# Substitutions in a nanobody against an HPt domain-containing protein

The target was an HPt domain-containing protein from Bacteria candidate phyla.

Target sequence: MTPRDGQLDESPVRMSLALGRVDGDKDLLEELVHTFQEDLSERVAALTAAIRRGDDQETFHAAHSLRGPLGILCAEKALALAEELETLGRAGRLGGAAAVGEAFEREMTKVAAFLSSFDWKSL

Starting nanobody, numbered sequentially like the target: QVQLAESGGGLVQPGGSLRLSCSASGGDIEDYDMGWYRQAPGKQRELVASISSGGGGYTNYADSVKGRFTISRDNVEKRVYLEMNNLKPEDTAVYYCNAMNEYEVYWGQGTQVTVSS

The predicted pose of the binder on its target:
């Protein structure tokens, strides 16, 4: 592995970078995170269910709805997967969406665990 | 780019209703998650309600306002609304409109809501 490797990207959420997205307002960032945590499992479940039943419109809408929160949190891997699902839903091409959906669920499990254990004093 | 301006705040009796409006200029809002936050004296700013971009209709509400407040958006008119019913003294705060996507967060200047007899 070369010096500019994935050591910098191992965290499912890059919280110090997310702080920059809210202009250093730690209290605001914490509130946004708590708000997102309250909805997280339901929104992931809605997306997963839409993929399973082949509902391309709902797959598009559910995946799209996750982009803002994941982007502000700098959850880059989860965001990329959500974007892929959004694209598949928009195009009506859900043939490959199950595998991407499973990868998304696994990544969101990591995101949820990270957020629930995050030490806000460290920030 | 996007500038947000709130209106519709004021003084109201407990149990009353208000409708807040947020007007966007300098760009379209259809790609932004929109929301209302509030800050009471001596407290941190907190989420009141949010509504996702993309037309799917995903909303989120603070527990303290669920069933009483309703957020909606009109992408054509570039407006976001907060219908506030059965207002309580605890709802007294400055209310801020918010727009965000994966890269940007924008805020309005705020509008005062005061619930007092």
């Amino acid at each position: 592995m070369t010096p500019r490797d994935g050591q910098l990207d191992e965290s499912p959420v890059r919280m110090s970078l997310a702080l920059g997205r809210v202009d250093g307002d730690k209290d605001l960032l914490e509130e946004l995170v708590h708000t997102f945590q309250e909805d997280l499992s339901e929104r992931v479940a809605a997306l997963t269910a839409a993929i399973r039943r082949g509902d391309d419109q709902e797959t598009f809408h559910a995946a799209h709805s996750l982009r803002g929160p994941l982007g502000i949190l700098c959850a880059e891997k989860a965001l990329a997967l959500a974007e892929e699902l959004e694209t598949l839903g928009r195009a009506g091409r859900l043939g490959g969406a199950a595998a991407v959906g499973e990868a998304f669920e696994r990544e969101m499990t990591k995101v949820a665990a990270f957020l629930s254990s995050f030490d806000w004093k460290s920030l | 780019q996007v500038q947000l301006a709130e209106s519709g705040g004021g003084l109201v009796q407990p149990g009353g209703s208000l409708r807040l409006s947020c007007s966007a200029s300098g760009g379209d809002i259809e790609d932004y998650d929109m929301g209302w936050y509030r800050q009471a004296p001596g407290k941190q700013r907190e989420l009141v309600a949010s509504i996702s971009s993309g037309g799917g209709g995903y909303t989120n509400y603070a527990d303290s306002v669920k069933g009483r407040f309703t957020i909606s958006r009109d992408n054509v008119e570039k407006r976001v609304y907060l219908e506030m019913n059965n207002l309580k003294p605890e709802d007294t705060a400055v209310y801020y409109c918010n727009a965000m996507n994966e890269y940007e967060v924008y805020w309005g200047q705020g509008t005062q809501v005061t619930v007092s007899s």

All structures and binding effects described here were computed, not measured in a laboratory.

## N to A at position 101 and E to R at position 104

In the binder's CDR3, N101 grazed target G68 and I72, and E104 grazed I72. Probably, these substitutions left the binder binding less tightly than the starting design. The variant could not be placed reliably on the target, a result those faint contacts did not explain.

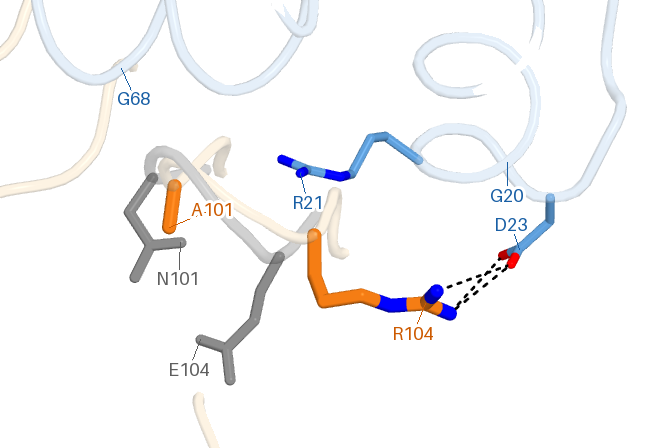
Binder substitutions N101A and E104R near target G20, R21, D23 and G68, with old side chains gray, new ones orange and target residues blue. These views use one predicted model apiece and draw its polar contacts as dashes; a bond that most other predictions lack is treated as absent in the text.

## G to R at position 56

Binder G56, in CDR2, brushed target H61. Arginine here had no appreciable effect on predicted binding and was not kept. It formed a salt bridge with target E58, but binder Y37 and S52 lost contact with target L32 and S65, respectively, which may have offset the gain.

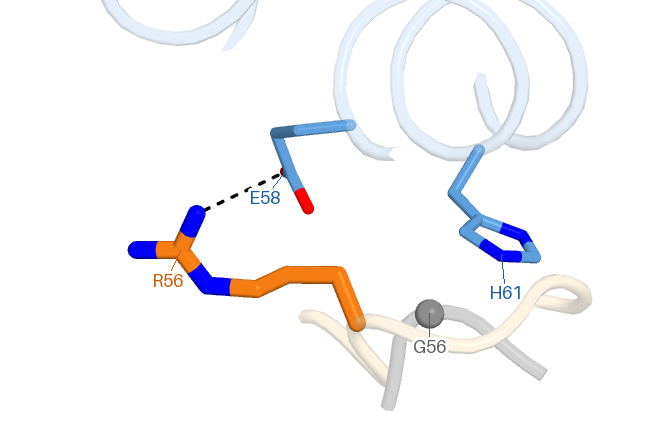
Binder substitution G56R with target E58 and H61.

## D to H at position 33, S to M at position 52 and V to H at position 105

Binder D33, in CDR1, skimmed target S65, G68 and P69. Binder S52 rested against S65, and V105 grazed target R21 and I72. This variant was predicted to bind more weakly than the running best. Its placement was uncertain, perhaps because the larger side chains crowded the interface.

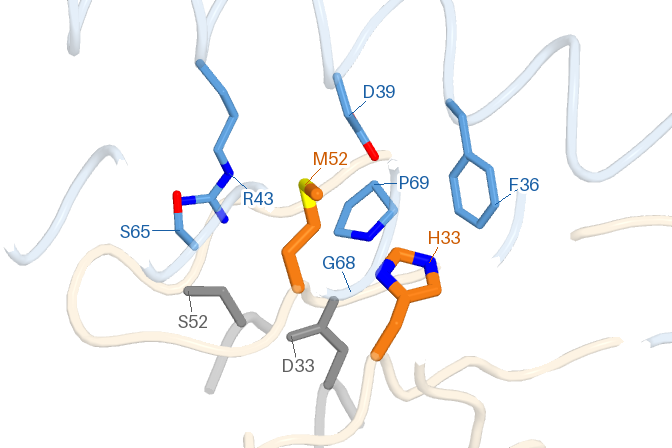
Binder substitutions S52M and D33H with target F36, D39, R43, S65, G68 and P69.

## E to Y at position 102 and Y to N at position 103

Binder E102 lay against target R67 and G71, formed a salt bridge with R67 and hydrogen-bonded through its backbone to R21, though it sat near the like-charged E83. Binder Y103 brushed R21. The pair probably loosened binding, and no dependable complex emerged. Tyrosine cannot form the salt bridge, but the substitution at 103 may also have mattered.

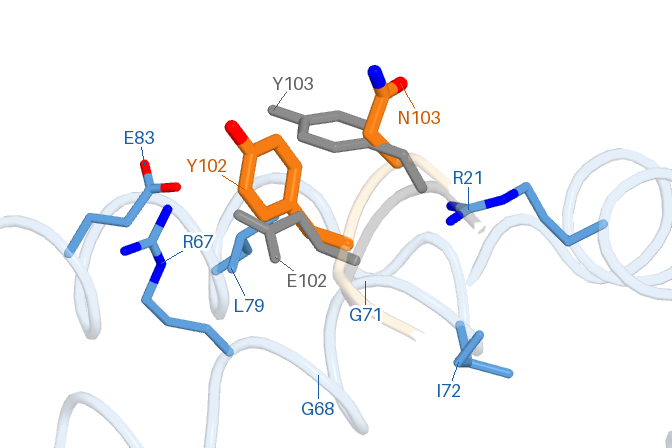
Binder substitutions E102Y and Y103N with target R21, R67, G68, G71, I72, L79 and E83.

## Y to Q at position 58

Binder Y58, in CDR2, lay across target H61, A62 and S65 and hydrogen-bonded to target E58. Glutamine impaired predicted binding and left the binder's position unresolved. Its amide can hydrogen-bond, but presumably could not replace a broad ring against the helix.

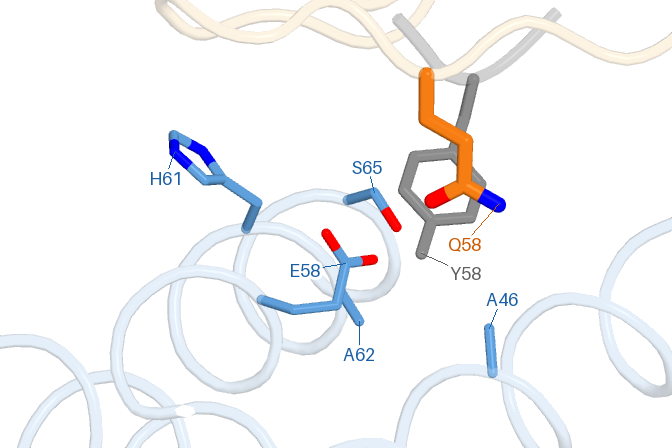
Binder substitution Y58Q with target A46, E58, H61, A62 and S65.

## Y to L at position 58

Leucine replaced the same tyrosine over target H61, A62 and S65. This binder was expected to bind more weakly than the running best, and its placement was unreliable. Hydrophobicity without a flat ring was apparently insufficient.

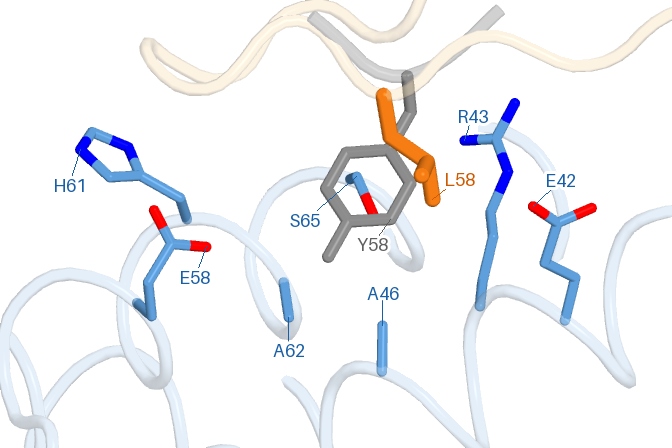
Binder substitution Y58L with target E42, R43, A46, E58, H61, A62 and S65.

## T to G at position 59

Binder T59 made only glancing contact with target D39. Glycine probably weakened binding, and no clear binding geometry resulted. So faint a contact explained little, although glycine may have loosened the strand carrying binder Y58.

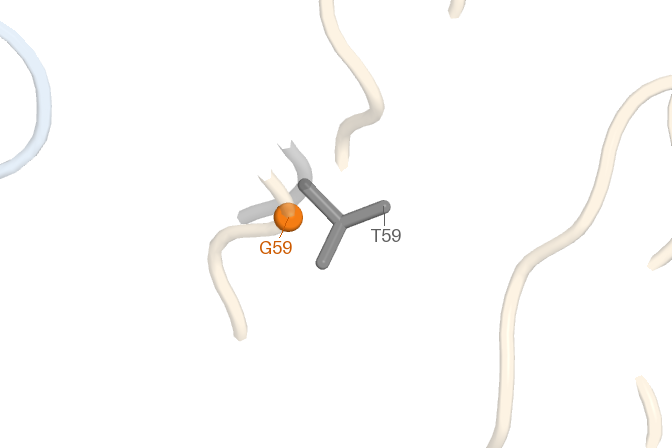
Binder substitution T59G, with no target residue close enough to be drawn.

## S to V at position 52, S to T at position 53 and G to W at position 54

Binder S52 touched target S65, while S53 and the backbone of G54 hydrogen-bonded to target H64 and H61, respectively. Together the substitutions impaired predicted binding, leaving no trustworthy complex. This close-lying stretch of CDR2 may have lacked room for the added bulk.

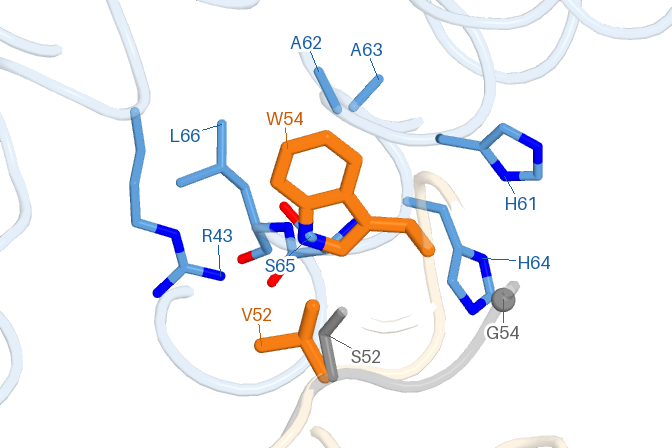
Binder substitutions G54W and S52V, laid onto the earlier design's pose, with target R43 and H61 through L66.

## D to N at position 33, Y to I at position 58 and E to D at position 104

Binder Y58 covered target H61, A62 and S65, whereas D33 and E104 touched the target only lightly. The variant was predicted to bind more weakly than the running best and could not be positioned with confidence. Losing the ring was a plausible cause, though it was not isolated.

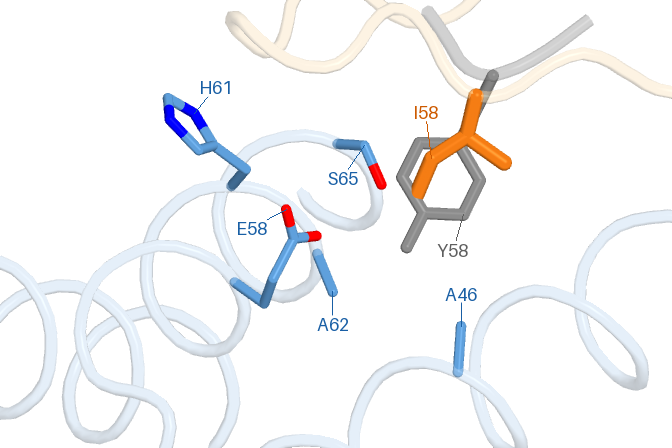
Binder substitution Y58I with target A46, E58, H61, A62 and S65.

## G to L at position 54, G to H at position 55 and N to F at position 101

The backbone of binder G54 hydrogen-bonded to target H61, which G55 brushed, and binder N101 grazed target G68 and I72. Binding probably became less tight, and the arrangement of the complex was uncertain. Replacing both glycines may have strained the CDR2 turn, but the phenylalanine could also have contributed.

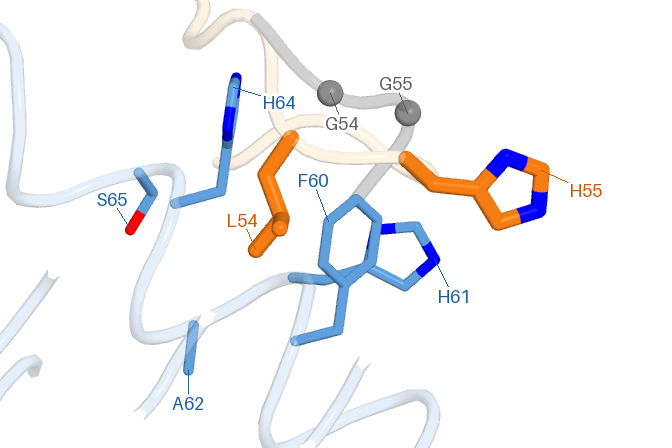
Binder substitutions G54L and G55H, laid onto the earlier design's pose, with target F60, H61, A62, H64 and S65.

## D to A at position 33, Y to N at position 58 and E to D at position 104

Of these binder residues, only Y58 had substantial contacts, around target H61. The combination impaired predicted binding and gave no reliable placement. Removal of the ring was again a possible reason.

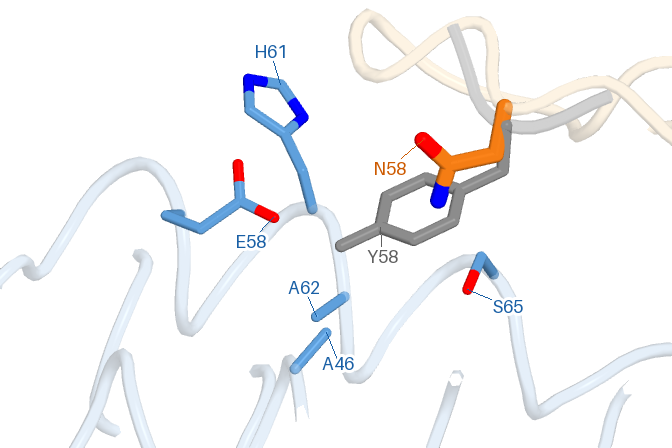
Binder substitution Y58N, laid onto the earlier design's pose, with target A46, E58, H61, A62 and S65.

## Y to N at position 58

Here asparagine alone replaced the tyrosine spanning target H61, A62 and S65. This binder was expected to bind more weakly than the running best, and its position was again unclear. The substitution thus sufficed by itself, probably because a short amide covered too little of the helix.

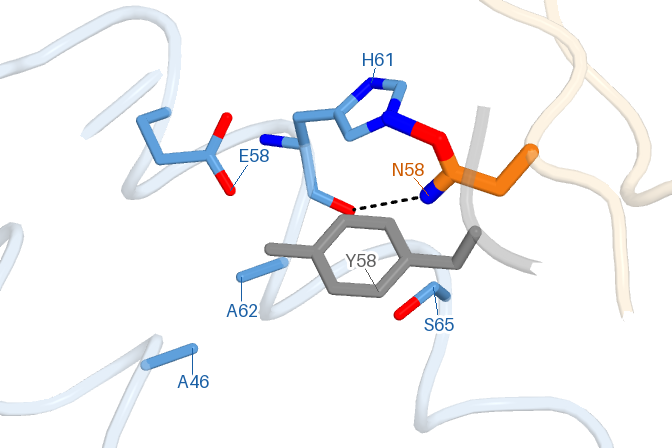
Binder substitution Y58N with target A46, E58, H61, A62 and S65.

## Y to F at position 58 and E to N at position 104

Binder Y58 offered a ring to the target helix and a hydrogen bond to target E58, while binder E104 grazed target I72. Probably, this pair left the binder binding far more tightly, and the variant became the running best.

F58 lay against target R43, A46, A62 and S65, and N104 still only grazed I72. Binder D33 gained a salt bridge with target R43 and binder M100 met target F36, while binder S52 and S53 lost their contacts. The tyrosine hydroxyl seemed dispensable when the ring remained, but removing the charge at 104 could also have driven the gain.

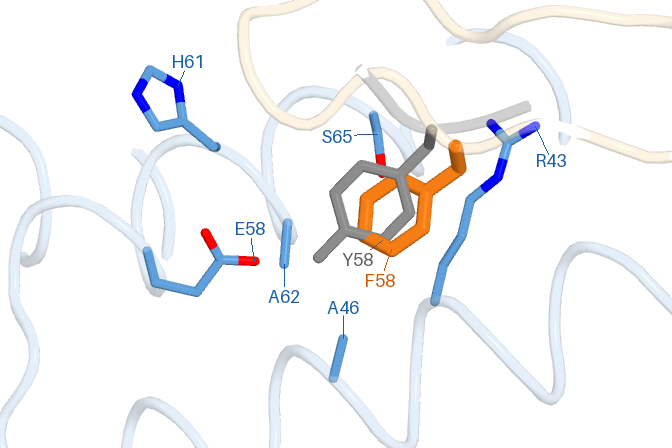
Binder substitution Y58F with target R43, A46, E58, H61, A62 and S65.

## N to S at position 104

Binder N104 lay just within reach of target I72. Serine greatly improved predicted binding and was carried forward with F58.

S104 touched I72 just as lightly, but the binder shifted. Its D33 exchanged target R43 for a hydrogen bond to H64, and its Y37 moved from target L32 to T35. Binder R45 formed a salt bridge with target E31, which lost its backbone hydrogen bond with binder L47. The smaller residue may have allowed a better seating, since its own contact did not explain the gain.

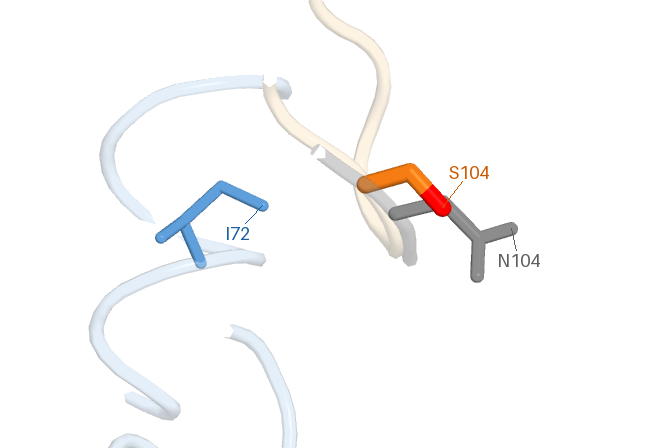
Binder substitution N104S with target I72.

## E to Y at position 102 and S to A at position 104

Binder E102 now lay against target R67 and L79, retaining its salt bridge and backbone hydrogen bond, and S104 brushed target I72. This variant was predicted to bind far more weakly than the running best.

Y102 kept the bond to target R21 and added a backbone hydrogen bond with I72, but lost R67. A104 grazed R21 and I72. The binder shifted, giving up its new contacts with target H64, T35 and E31. Loss of either the charge or the serine hydroxyl could have been responsible.

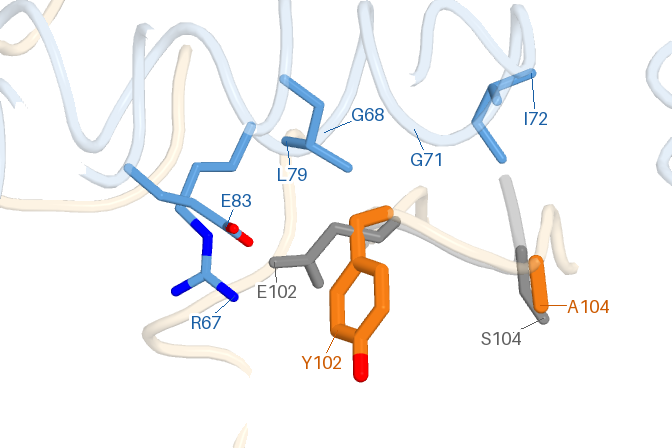
Binder substitutions E102Y and S104A with target R67, G68, G71, I72, L79 and E83.

## Y to I at position 103

Binder Y103 skimmed target R21 and I72. Isoleucine probably made binding less tight. It pressed more closely against R21, but the binder shifted: its D33 returned from target H64 to R43, and the salt bridge to target E31 disappeared. A closer local contact apparently came at the cost of the overall fit.

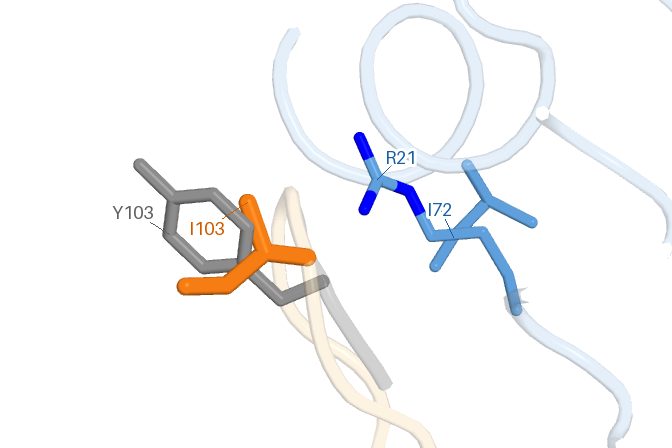
Binder substitution Y103I with target R21 and I72.

## F to A at position 58 and E to P at position 102

Binder F58 by now rested on target H61 and H64, and binder E102 paired with target R67. These substitutions severely impaired predicted binding. A58 reached only H61, while P102 still touched R67 and hydrogen-bonded to R21 but could form no salt bridge. Contacts gained by binder S53 and W107 evidently did not compensate, though the costs of ring and charge could not be separated.

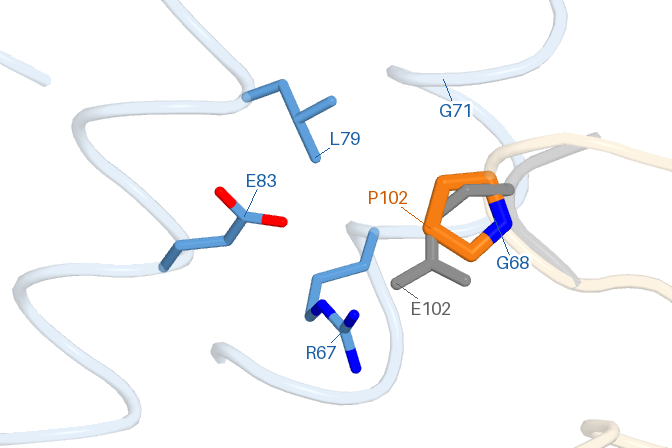
Binder substitution E102P with target R67, G68, G71, L79 and E83.

## S to A at position 52, G to S at position 55 and M to I at position 100

Binder S52 grazed target H64, G55 had no persistent contact, and M100 sat against target F36, G68, P69 and I72. This variant was predicted to bind more strongly and became the running best. Each new residue kept essentially its predecessor's contacts. The stiffer isoleucine may have suited the nonpolar patch, but no substitution could be credited alone.

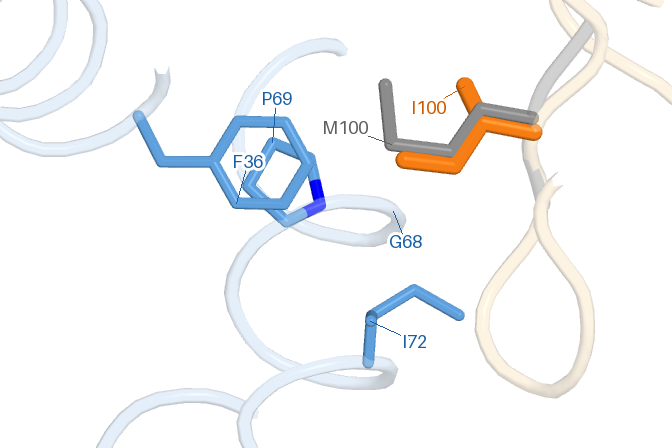
Binder substitution M100I with target F36, G68, P69 and I72.

## The final design and the target's preferences

The best design overall carried A52, S55, F58, I100 and S104. It was predicted to bind far more strongly than the starting nanobody, with a confidently modelled interface.

Final sequence: QVQLAESGGGLVQPGGSLRLSCSASGGDIEDYDMGWYRQAPGKQRELVASIASGSGGFTNYADSVKGRFTISRDNVEKRVYLEMNNLKPEDTAVYYCNAINEYSVYWGQGTQVTVSS

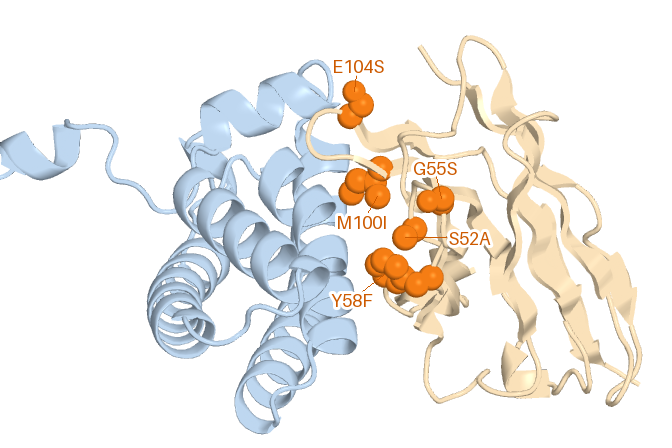
The final complex, with the target pale blue, the binder pale orange and side chains that differ from the start as orange spheres.

The predictions favored an aromatic ring at binder position 58, against target H61 and H64, and a hydrophobic residue at 100, against F36, G68, P69 and I72. Designs fared best with glutamate at 102 paired with target R67, despite nearby E83, although it was never replaced alone. Serine at 104 and tyrosine at 103 were favored, apparently for how they seated the binder.

In that seating, binder D33 hydrogen-bonded to target H64, Y37 met T35 and D39, Q44 touched H34, and R45 paired with E31. Binder V105 and W107 covered target L32, with V105 also reaching I72.

The predictions argued against nonaromatic residues at 58, glycine at 59 and isoleucine at 103. Less certainly, because these came in combinations, they disfavored bulky residues at 52, 54 and 55 and removing the charge at 102.